# Designing a minibinder against acireductone dioxygenase

Target, a eukaryotic acireductone dioxygenase: MVEAWYMDESGEDQRAPHRQEPHRPVSLEQLRRLGVFYWKLDADNYETDPDLARIRKEKNYSWMDIIMIHKDKMPDYQDKIKIFYEEHLHLDDEIRYILEGSGYFDVRDKDDKWIRIFTEKGDMITIPAGIYHRFTLDENVCIWLYLLHS

Starting binder, 73 residues: QKEEDFPLEFYLEIVKRFFPKEFDELAPILKKLSPEEMYEFLKDRFDKNGYDFEVFESEDGFPIARIRDREFQ

The predicted pose of the binder on its target:
Amino acid sequence: MVEAWYMDESGEDQRAPHRQEPHRPVSLEQLRRLGVFYWKLDADNYETDPDLARIRKEKNYSWMDIIMIHKDKMPDYQDKIKIFYEEHLHLDDEIRYILEGSGYFDVRDKDDKWIRIFTEKGDMITIPAGIYHRFTLDENVCIWLYLLHS
Amino acid sequence: QKEEDFPLEFYLEIVKRFFPKEFDELAPILKKLSPEEMYEFLKDRFDKNGYDFEVFESEDGFPIARIRDREFQ
Repeated sequence: MVEAWYMDESGEDQRAPHRQEPHRPVSLEQLRRLGVFYWKLDADNYETDPDLARIRKEKNYSWMDIIMIHKDKMPDYQDKIKIFYEEHLHLDDEIRYILEGSGYFDVRDKDDKWIRIFTEKGDMITIPAGIYHRFTLDENVCIWLYLLHS
Repeated sequence: QKEEDFPLEFYLEIVKRFFPKEFDELAPILKKLSPEEMYEFLKDRFDKNGYDFEVFESEDGFPIARIRDREFQ
């Protein structure tokens, strides 16, 4: 159940939805044209999920990095989430798969406008190499996988 | 990076996600292990299932568990 929209220009809290008025949704086809692909998968059984296995083989994603962010158990939580929200760029594709929790993945479009993508448990997206992006957490515990090619 | 530097809760969540039956059966015992002992438990379990298991700190300071299927081809 992924949703995406163009962000407003407000300086409000990064975790606010930041929907424009009027709302300006972004379709999965628009995301696909930016190189952002989407799958809905079974996060509770991802270890044995044949769909995940197929995607990993098709993309040659042999490594899995598990990142766990627990607001109440991380002494530097506020400082660390600021780092996630800094805009950054990678030379390789990044695949993020939400196992628990929710968050916003923001990506720049071709005109340098921010698109906000809401993801939750079972959502997997690609962020292609060469696209600026950032991440904002829901205030709940978040667990996701990075899938990496060798 | 020393495996003992990561909190027990980090390792417990990995057991819960990858070995849920063992988590359900052994949680009281696992919760009493040191972080190093939990790392060795997980390394052994992943190894027996054909996986490499490593832990490190991300560039952003978050604990990461890196898992690789040795026969991924």

All structures and changes in binding described here came from computational prediction, and none was measured.

## The binder's strands, helices and tail

The first mutant combined F62M and A65V, both in the binder's second strand, and came out about level with the starting design in the prediction. It traded an aromatic ring for a flexible side chain and added a branched residue of the sort that strands usually accommodate well. Neither design could be placed reliably on the target, so there were no contacts to compare. The starting design remained the incumbent, the best so far and the parent of the next mutant.

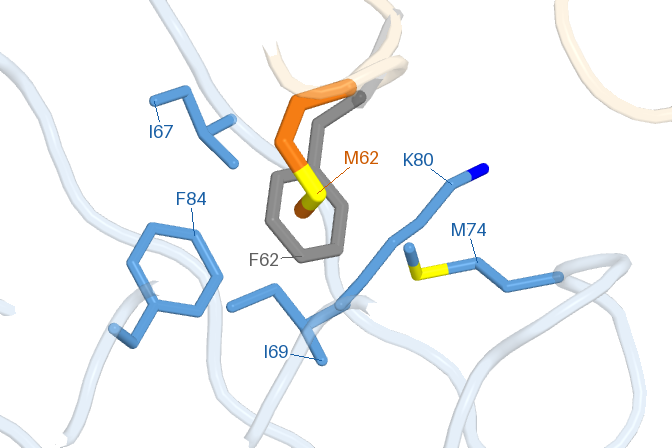
Binder replacement F62M near target I67, I69, M74, K80 and F84, with the old side chain in gray, the new one in orange and target residues in blue. The close-ups each come from a single predicted structure, whose polar contacts are dashed; the discussion ignores those that don't recur across predictions.

F56Y in the first strand, together with F72K in the C-terminal tail, was predicted to diminish binding. One ring gained a hydroxyl and the other gave way to a charged chain, making the binder more polar. With the binding geometry still undefined, the decline could not be traced to any contact.

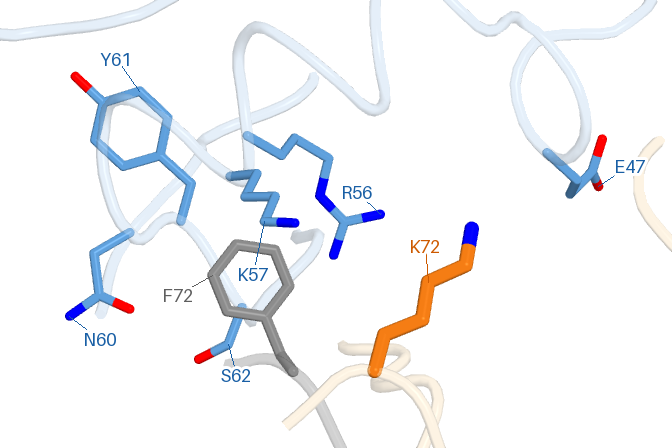
Binder replacement F72K beside target R56, K57, N60, Y61 and S62.

The calculation disfavored the pairing of R17E and F72M. The former reversed a charge on the binder's first helix, while the latter kept the tail hydrophobic but removed its ring. Again no dependable arrangement emerged to explain the result.

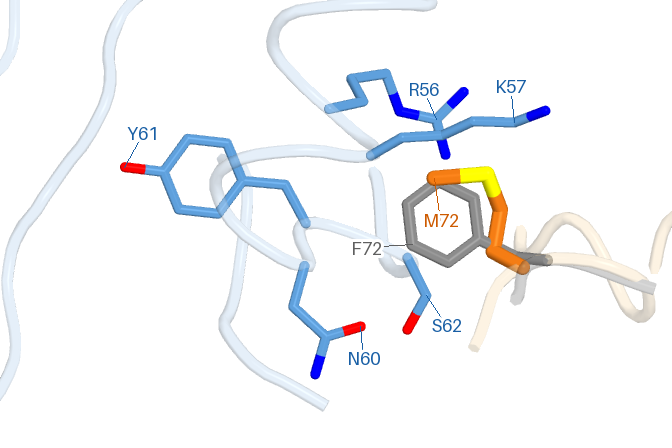
Binder replacement F72M with target R56, K57, N60, Y61 and S62.

I64F and R66K, both in the second strand, came out behind in the prediction. Phenylalanine is larger and flatter than isoleucine, and lysine keeps arginine's charge but offers fewer hydrogen bonds. Either difference could have mattered, but the complex was too uncertain to say.

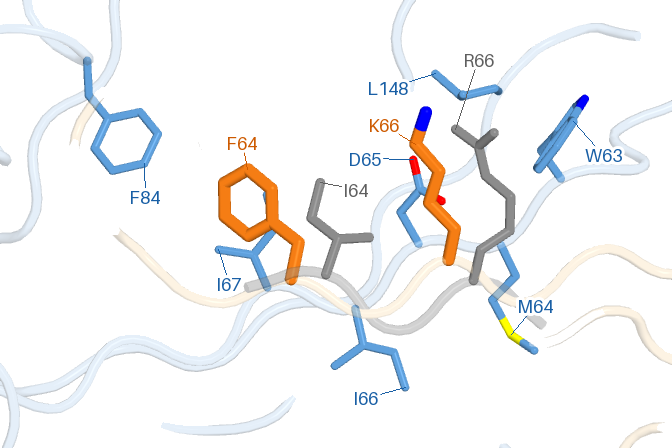
Binder replacements R66K and I64F along target residues W63 to I67, with F84 and L148 also drawn.

With E4K in the first helix and L42M in the third, predicted binding was essentially unchanged. A charge reversal near the N-terminus and a conservative hydrophobic exchange left the binder without a settled position on the target, and the starting design stayed the incumbent.

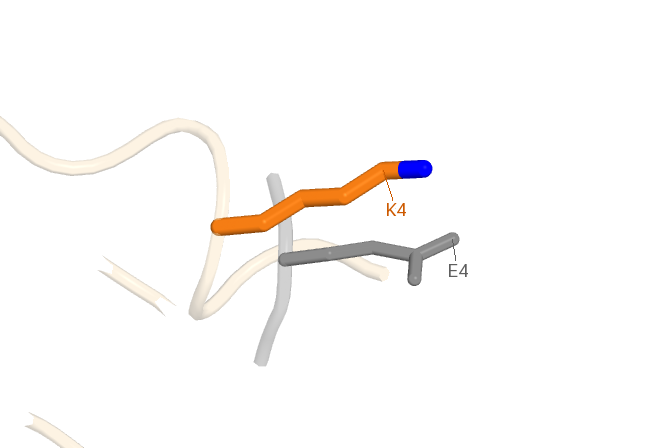
Binder replacement E4K, with no target residue close enough to be drawn.

## The target's strand and neighboring helix

The next mutant carried E13Y in the first helix and A65S in the second strand, and it was predicted to boost binding greatly. For the first time the binder had a well-defined position. Its Y13 lay against target I66 and M68, while its S65 formed a main-chain hydrogen bond with target I66, as paired strands do.

A tyrosine ring suits these hydrophobic side chains much better than a glutamate, which is costly to strip of water. That made E13Y an attractive explanation, particularly since the bond at position 65 did not use the serine hydroxyl, but the two replacements were not tested separately. Both were carried into the new incumbent.

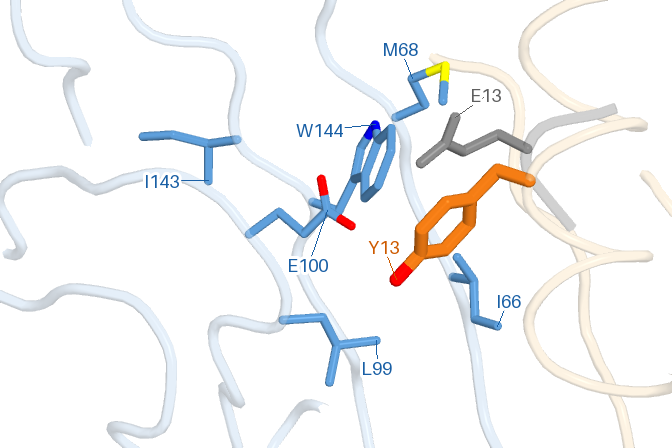
Binder replacement E13Y among target I66, M68, L99, E100, I143 and W144.

D60A and F62I were favored by the calculation. Binder D60, in the loop leading into the second strand, had touched only target I83, whereas alanine reached K80, I83 and F84 on the same target helix. Binder F62 had rested on target I67, I69, M74, K80 and F84, and the smaller isoleucine kept all of these except I67.

Removing a carboxylate beside I83 and F84 may have let the loop settle closer, and isoleucine may have fitted the adjoining hydrophobic patch more comfortably. The credit could not be divided, and this mutant became the incumbent with both replacements.

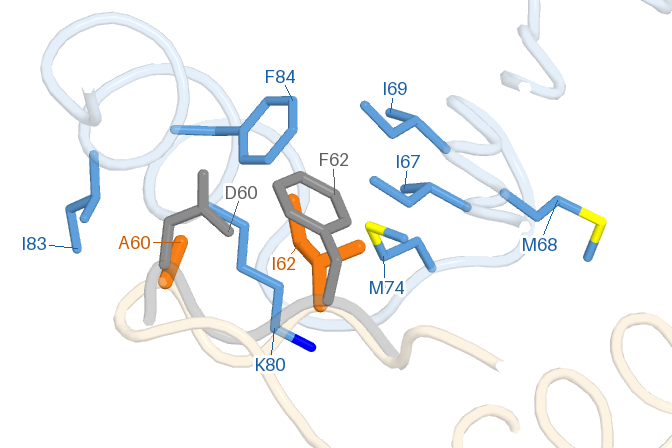
Binder replacements F62I and D60A facing target I67, I69, M74, K80, I83 and F84.

Combining E9D in the first helix with Q73Y at the C-terminus was predicted to diminish binding. Like the glutamate before it, binder D9 contacted target M68 and K73 and formed a salt bridge with that lysine. At the other end, binder Q73 had only grazed target K57, and the tyrosine leaned on target S62 instead. These contacts did not account for the decline, although aspartate's poorer fit to helices could have contributed. The incumbent was retained.

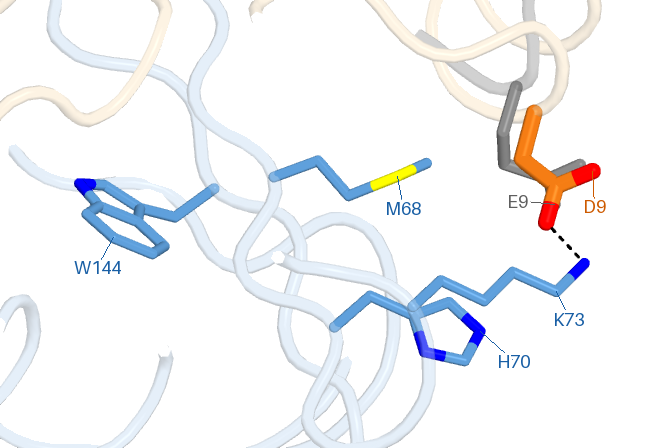
Binder replacement E9D near target M68, H70, K73 and W144.

## The strand pairing and the face of the binder's first helix

S65G with R66E came out far behind in the prediction. In the incumbent, binder S65 supplied the main-chain bond to target I66, and binder R66 lay against target W63, D65 and H149, forming a salt bridge with D65. The mutant no longer docked in any reliable way.

Glutamate at position 66 would have put a negative charge opposite the target's aspartate. Glycine can still make a main-chain bond, but its flexibility may have loosened the strand that presented it. Either effect, or both, could have undone the pairing.

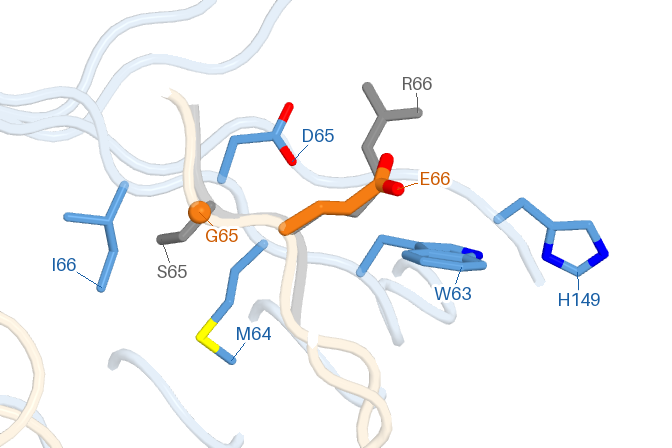
Binder replacements R66E and S65G opposite target W63, M64, D65, I66 and H149.

The calculation strongly disfavored F10K together with E59M, and the binder again lost its defined position. Binder F10, on the first helix, had packed against target M68, while binder E59, in the loop between the strands, had made only glancing contact with target I83. Putting a charged lysine where a ring had covered methionine seemed the likelier source of trouble, though no mutant isolated it.

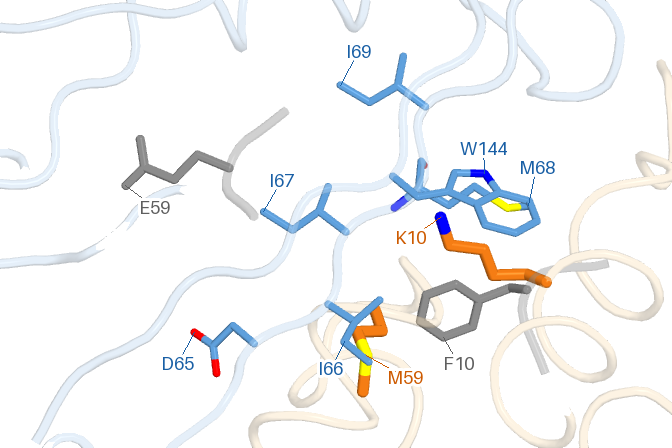
Binder replacements E59M and F10K, laid onto the earlier design's pose, with target residues D65 to I69 and W144.

For E9L plus S65D, the prediction was a large drop in binding. Binder E9 had contacted target M68 and paired its charge with target K73, and binder S65 had bonded to the main chain of target I66. No trustworthy contacts could be read from the mutant. Leucine could not have kept the salt bridge, and aspartate, a poor strand former, would have brought a charge close to a hydrophobic stretch of the target. Both were plausible costs.

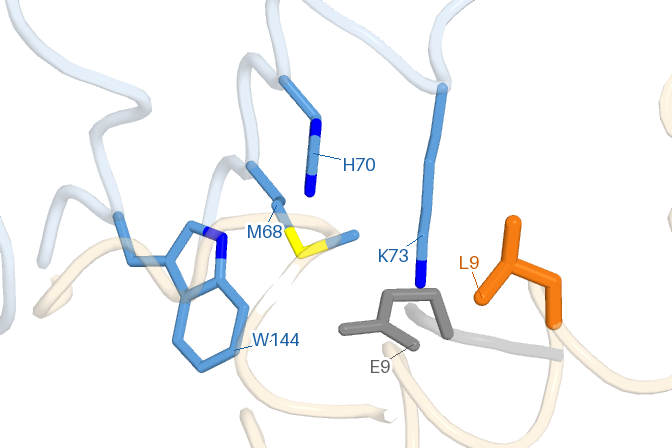
Binder replacement E9L, laid onto the earlier design's pose, beside target M68, H70, K73 and W144.

F6Y and I62L came out behind in the prediction. Binder F6, early in the first helix, had nestled among target M68, H70, K73, M74 and P75. Tyrosine added a hydrogen bond to the main chain of M68 but gave up H70. Leucine at binder position 62 kept target M74, K80 and F84 and exchanged I69 for I67, while binder Y13 lost touch with target I66.

The new hydrogen bond was therefore not enough to put the mutant ahead. Small differences in shape may have disturbed the packing at either site, and the incumbent stood.

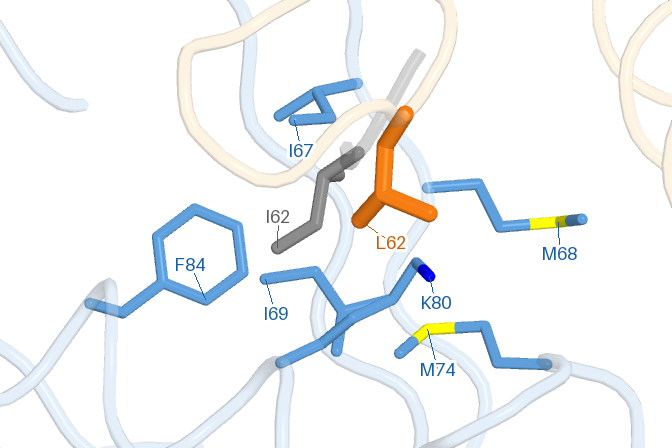
Binder replacement I62L among target I67, M68, I69, M74, K80 and F84.

Two leucine replacements, F56L and I67L, were predicted to diminish binding sharply. Binder F56, in the first strand, had scarcely reached target D65. Binder I67, in the second, had both packed against target M64 and bonded to its main chain. The mutant had no reliable placement on the target.

Isoleucine branches next to the backbone and favors an extended strand more than leucine does, so I67L may have weakened the pairing. F56 might also have supported the binder's own fold, a role that its contacts with the target would not reveal.

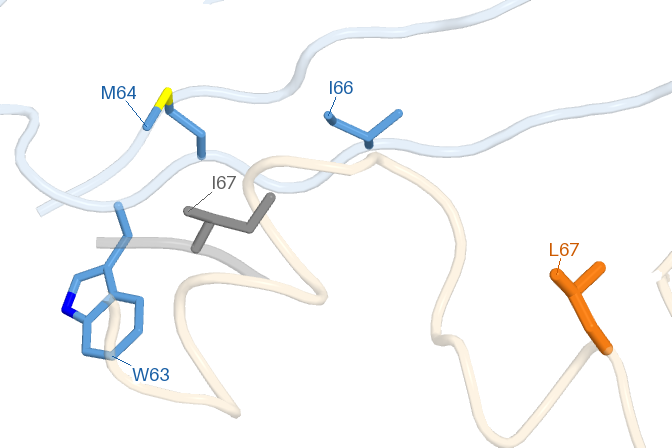
Binder replacement I67L, laid onto the earlier design's pose, next to target W63, M64 and I66.

P63L with S65A, which restored the original alanine, was predicted to boost binding. The local contacts hardly changed. Binder L63, like the proline, only brushed target I66, I67 and M68, and binder A65 kept the main-chain bond to I66, showing that the serine hydroxyl was not needed for it. Elsewhere, binder R17 gained packing against target E47, while binder Y13 lost target I66 and binder A60 lost target F84.

These shifts offered no clear explanation. Proline lacks an amide hydrogen and restricts the backbone, so its removal may have allowed a more regular strand, although the alanine could also have helped. Both replacements passed into the new incumbent.

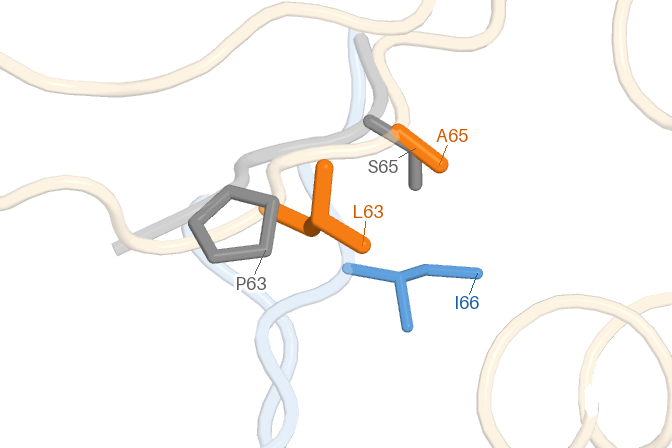
Binder replacements S65A and P63L beside target I66.

## The hydrophobic patches and the rim

Y13R combined with I62Y was heavily disfavored by the calculation. In the incumbent, binder Y13 covered target M68, E100 and I143. Arginine kept M68 and made a salt bridge with E100, but lost I143. Binder I62 had sat on target I69, K80 and F84, whereas tyrosine contacted I69, K71 and L137 and hydrogen-bonded to the main chain of L137.

The whole binder had shifted. Its E3 left target P75, and its R17 lost both a hydrogen bond to target D44 and its packing against target E47. The new polar interactions apparently could not compensate for the displaced interface, and the mutant was set aside.

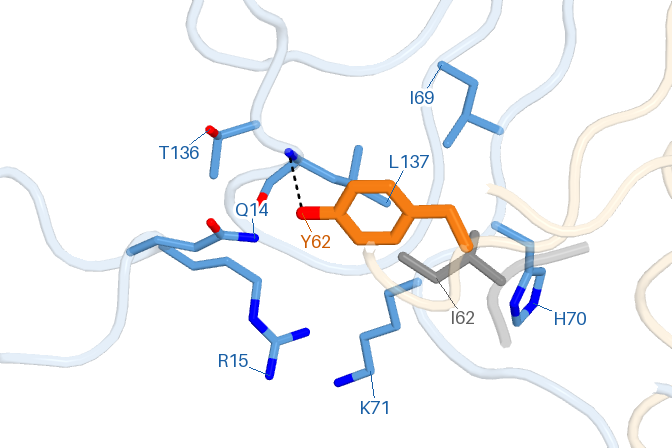
Binder replacement I62Y, with the old binder laid onto the new pose, near target I69, H70, K71, T136 and L137.

I62Y appeared again, now with F72L, and this mutant finished far behind in the prediction. Binder Y62 kept target I69 and F84 and picked up I67, but lost K80. In the tail, binder F72 had spread across target R56, N60, Y61 and S62, while leucine held no persistent contact.

A flat ring can lie against arginine and tyrosine in ways that leucine cannot, so the tail may have lost its anchor. A bulky, hydroxyl-bearing residue may also have suited position 62 poorly, though tyrosine there was never tested alone.

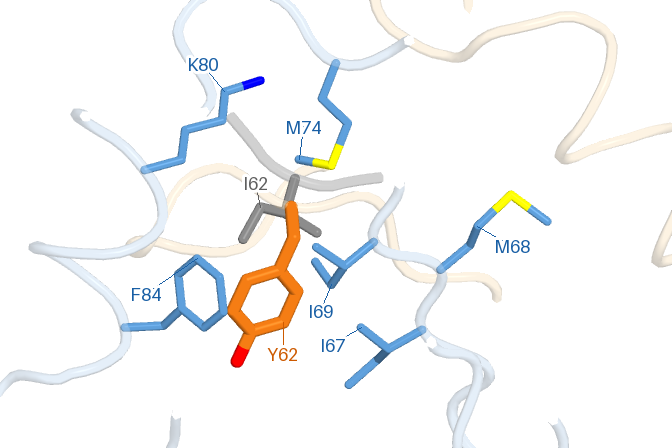
Binder replacement I62Y facing target I67, M68, I69, M74, K80 and F84.

R17T with F72L was predicted to diminish binding substantially. Binder R17 had reached from the first helix into a target loop, hydrogen-bonding to the main chain of A43 and D44, packing against Y46 and E47, and forming a salt bridge with E47. The short, neutral threonine retained only Y46. Binder L72 did touch the target this time, at R56, K57 and S62, but lacked phenylalanine's contacts with N60 and Y61.

Binder F18 gained target Y46 and M64, and binder D69 made a main-chain bond with target S62, while binder D52 lost target W63 and binder I62 lost target I69. The loss of arginine's polar network was a reasonable explanation, but its share could not be separated from that of F72L.

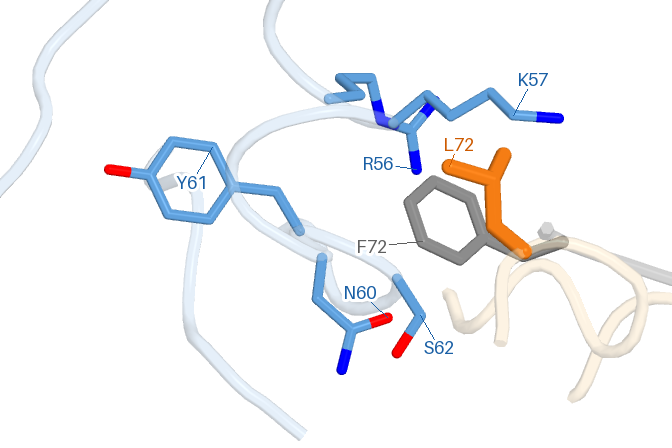
Binder replacement F72L against target R56, K57, N60, Y61 and S62.

## The interface as a whole

The best design overall was the incumbent established by P63L and S65A. It differed from the start by E13Y, D60A, F62I and P63L, had a well-defined modelled interface, and came out far ahead of the starting design in the prediction.

Its sequence was: QKEEDFPLEFYLYIVKRFFPKEFDELAPILKKLSPEEMYEFLKDRFDKNGYDFEVFESEAGILIARIRDREFQ

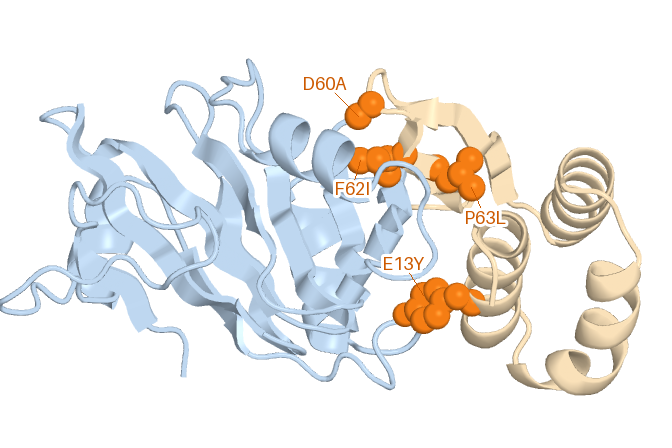
The whole final complex, with the target in pale blue, the binder in pale orange and the side chains that differ from the start as orange spheres.

Because replacements always came in pairs, the preferences at individual positions remained inferences. The predictions favored a binder strand paired with the target's strand, with binder A65 and I67 bonding to the main chain of target I66 and M64, and binder R66 meeting target D65. Alanine or serine served at position 65, and the best design had leucine in place of proline at 63. Toward the target's helix, the calculation favored a small, neutral residue at binder position 60 against target I83, and isoleucine at 62 against target I69, K80 and F84.

On the binder's first helix, the favored arrangement placed aromatic rings at 6, 10 and 13, with F6 and Y13 covering target M68 in the best design. Long charged side chains flanked them, binder E9 reaching target K73 and binder R17 reaching target E47 and its loop. In the tail, the predictions favored phenylalanine at 72, lying on target R56 and Y61.

The changes to avoid, judging from the disfavored mutants, were glycine or aspartate at binder position 65, an acid at 66, leucine at 67, leucine or tyrosine at 62, and a positive charge at 10 or 13. Shortening the side chains at 9 or 17, or removing the ring at 72, also accompanied weaker predicted binding, and an extra hydrogen bond or salt bridge did not rescue mutants that gave up established packing.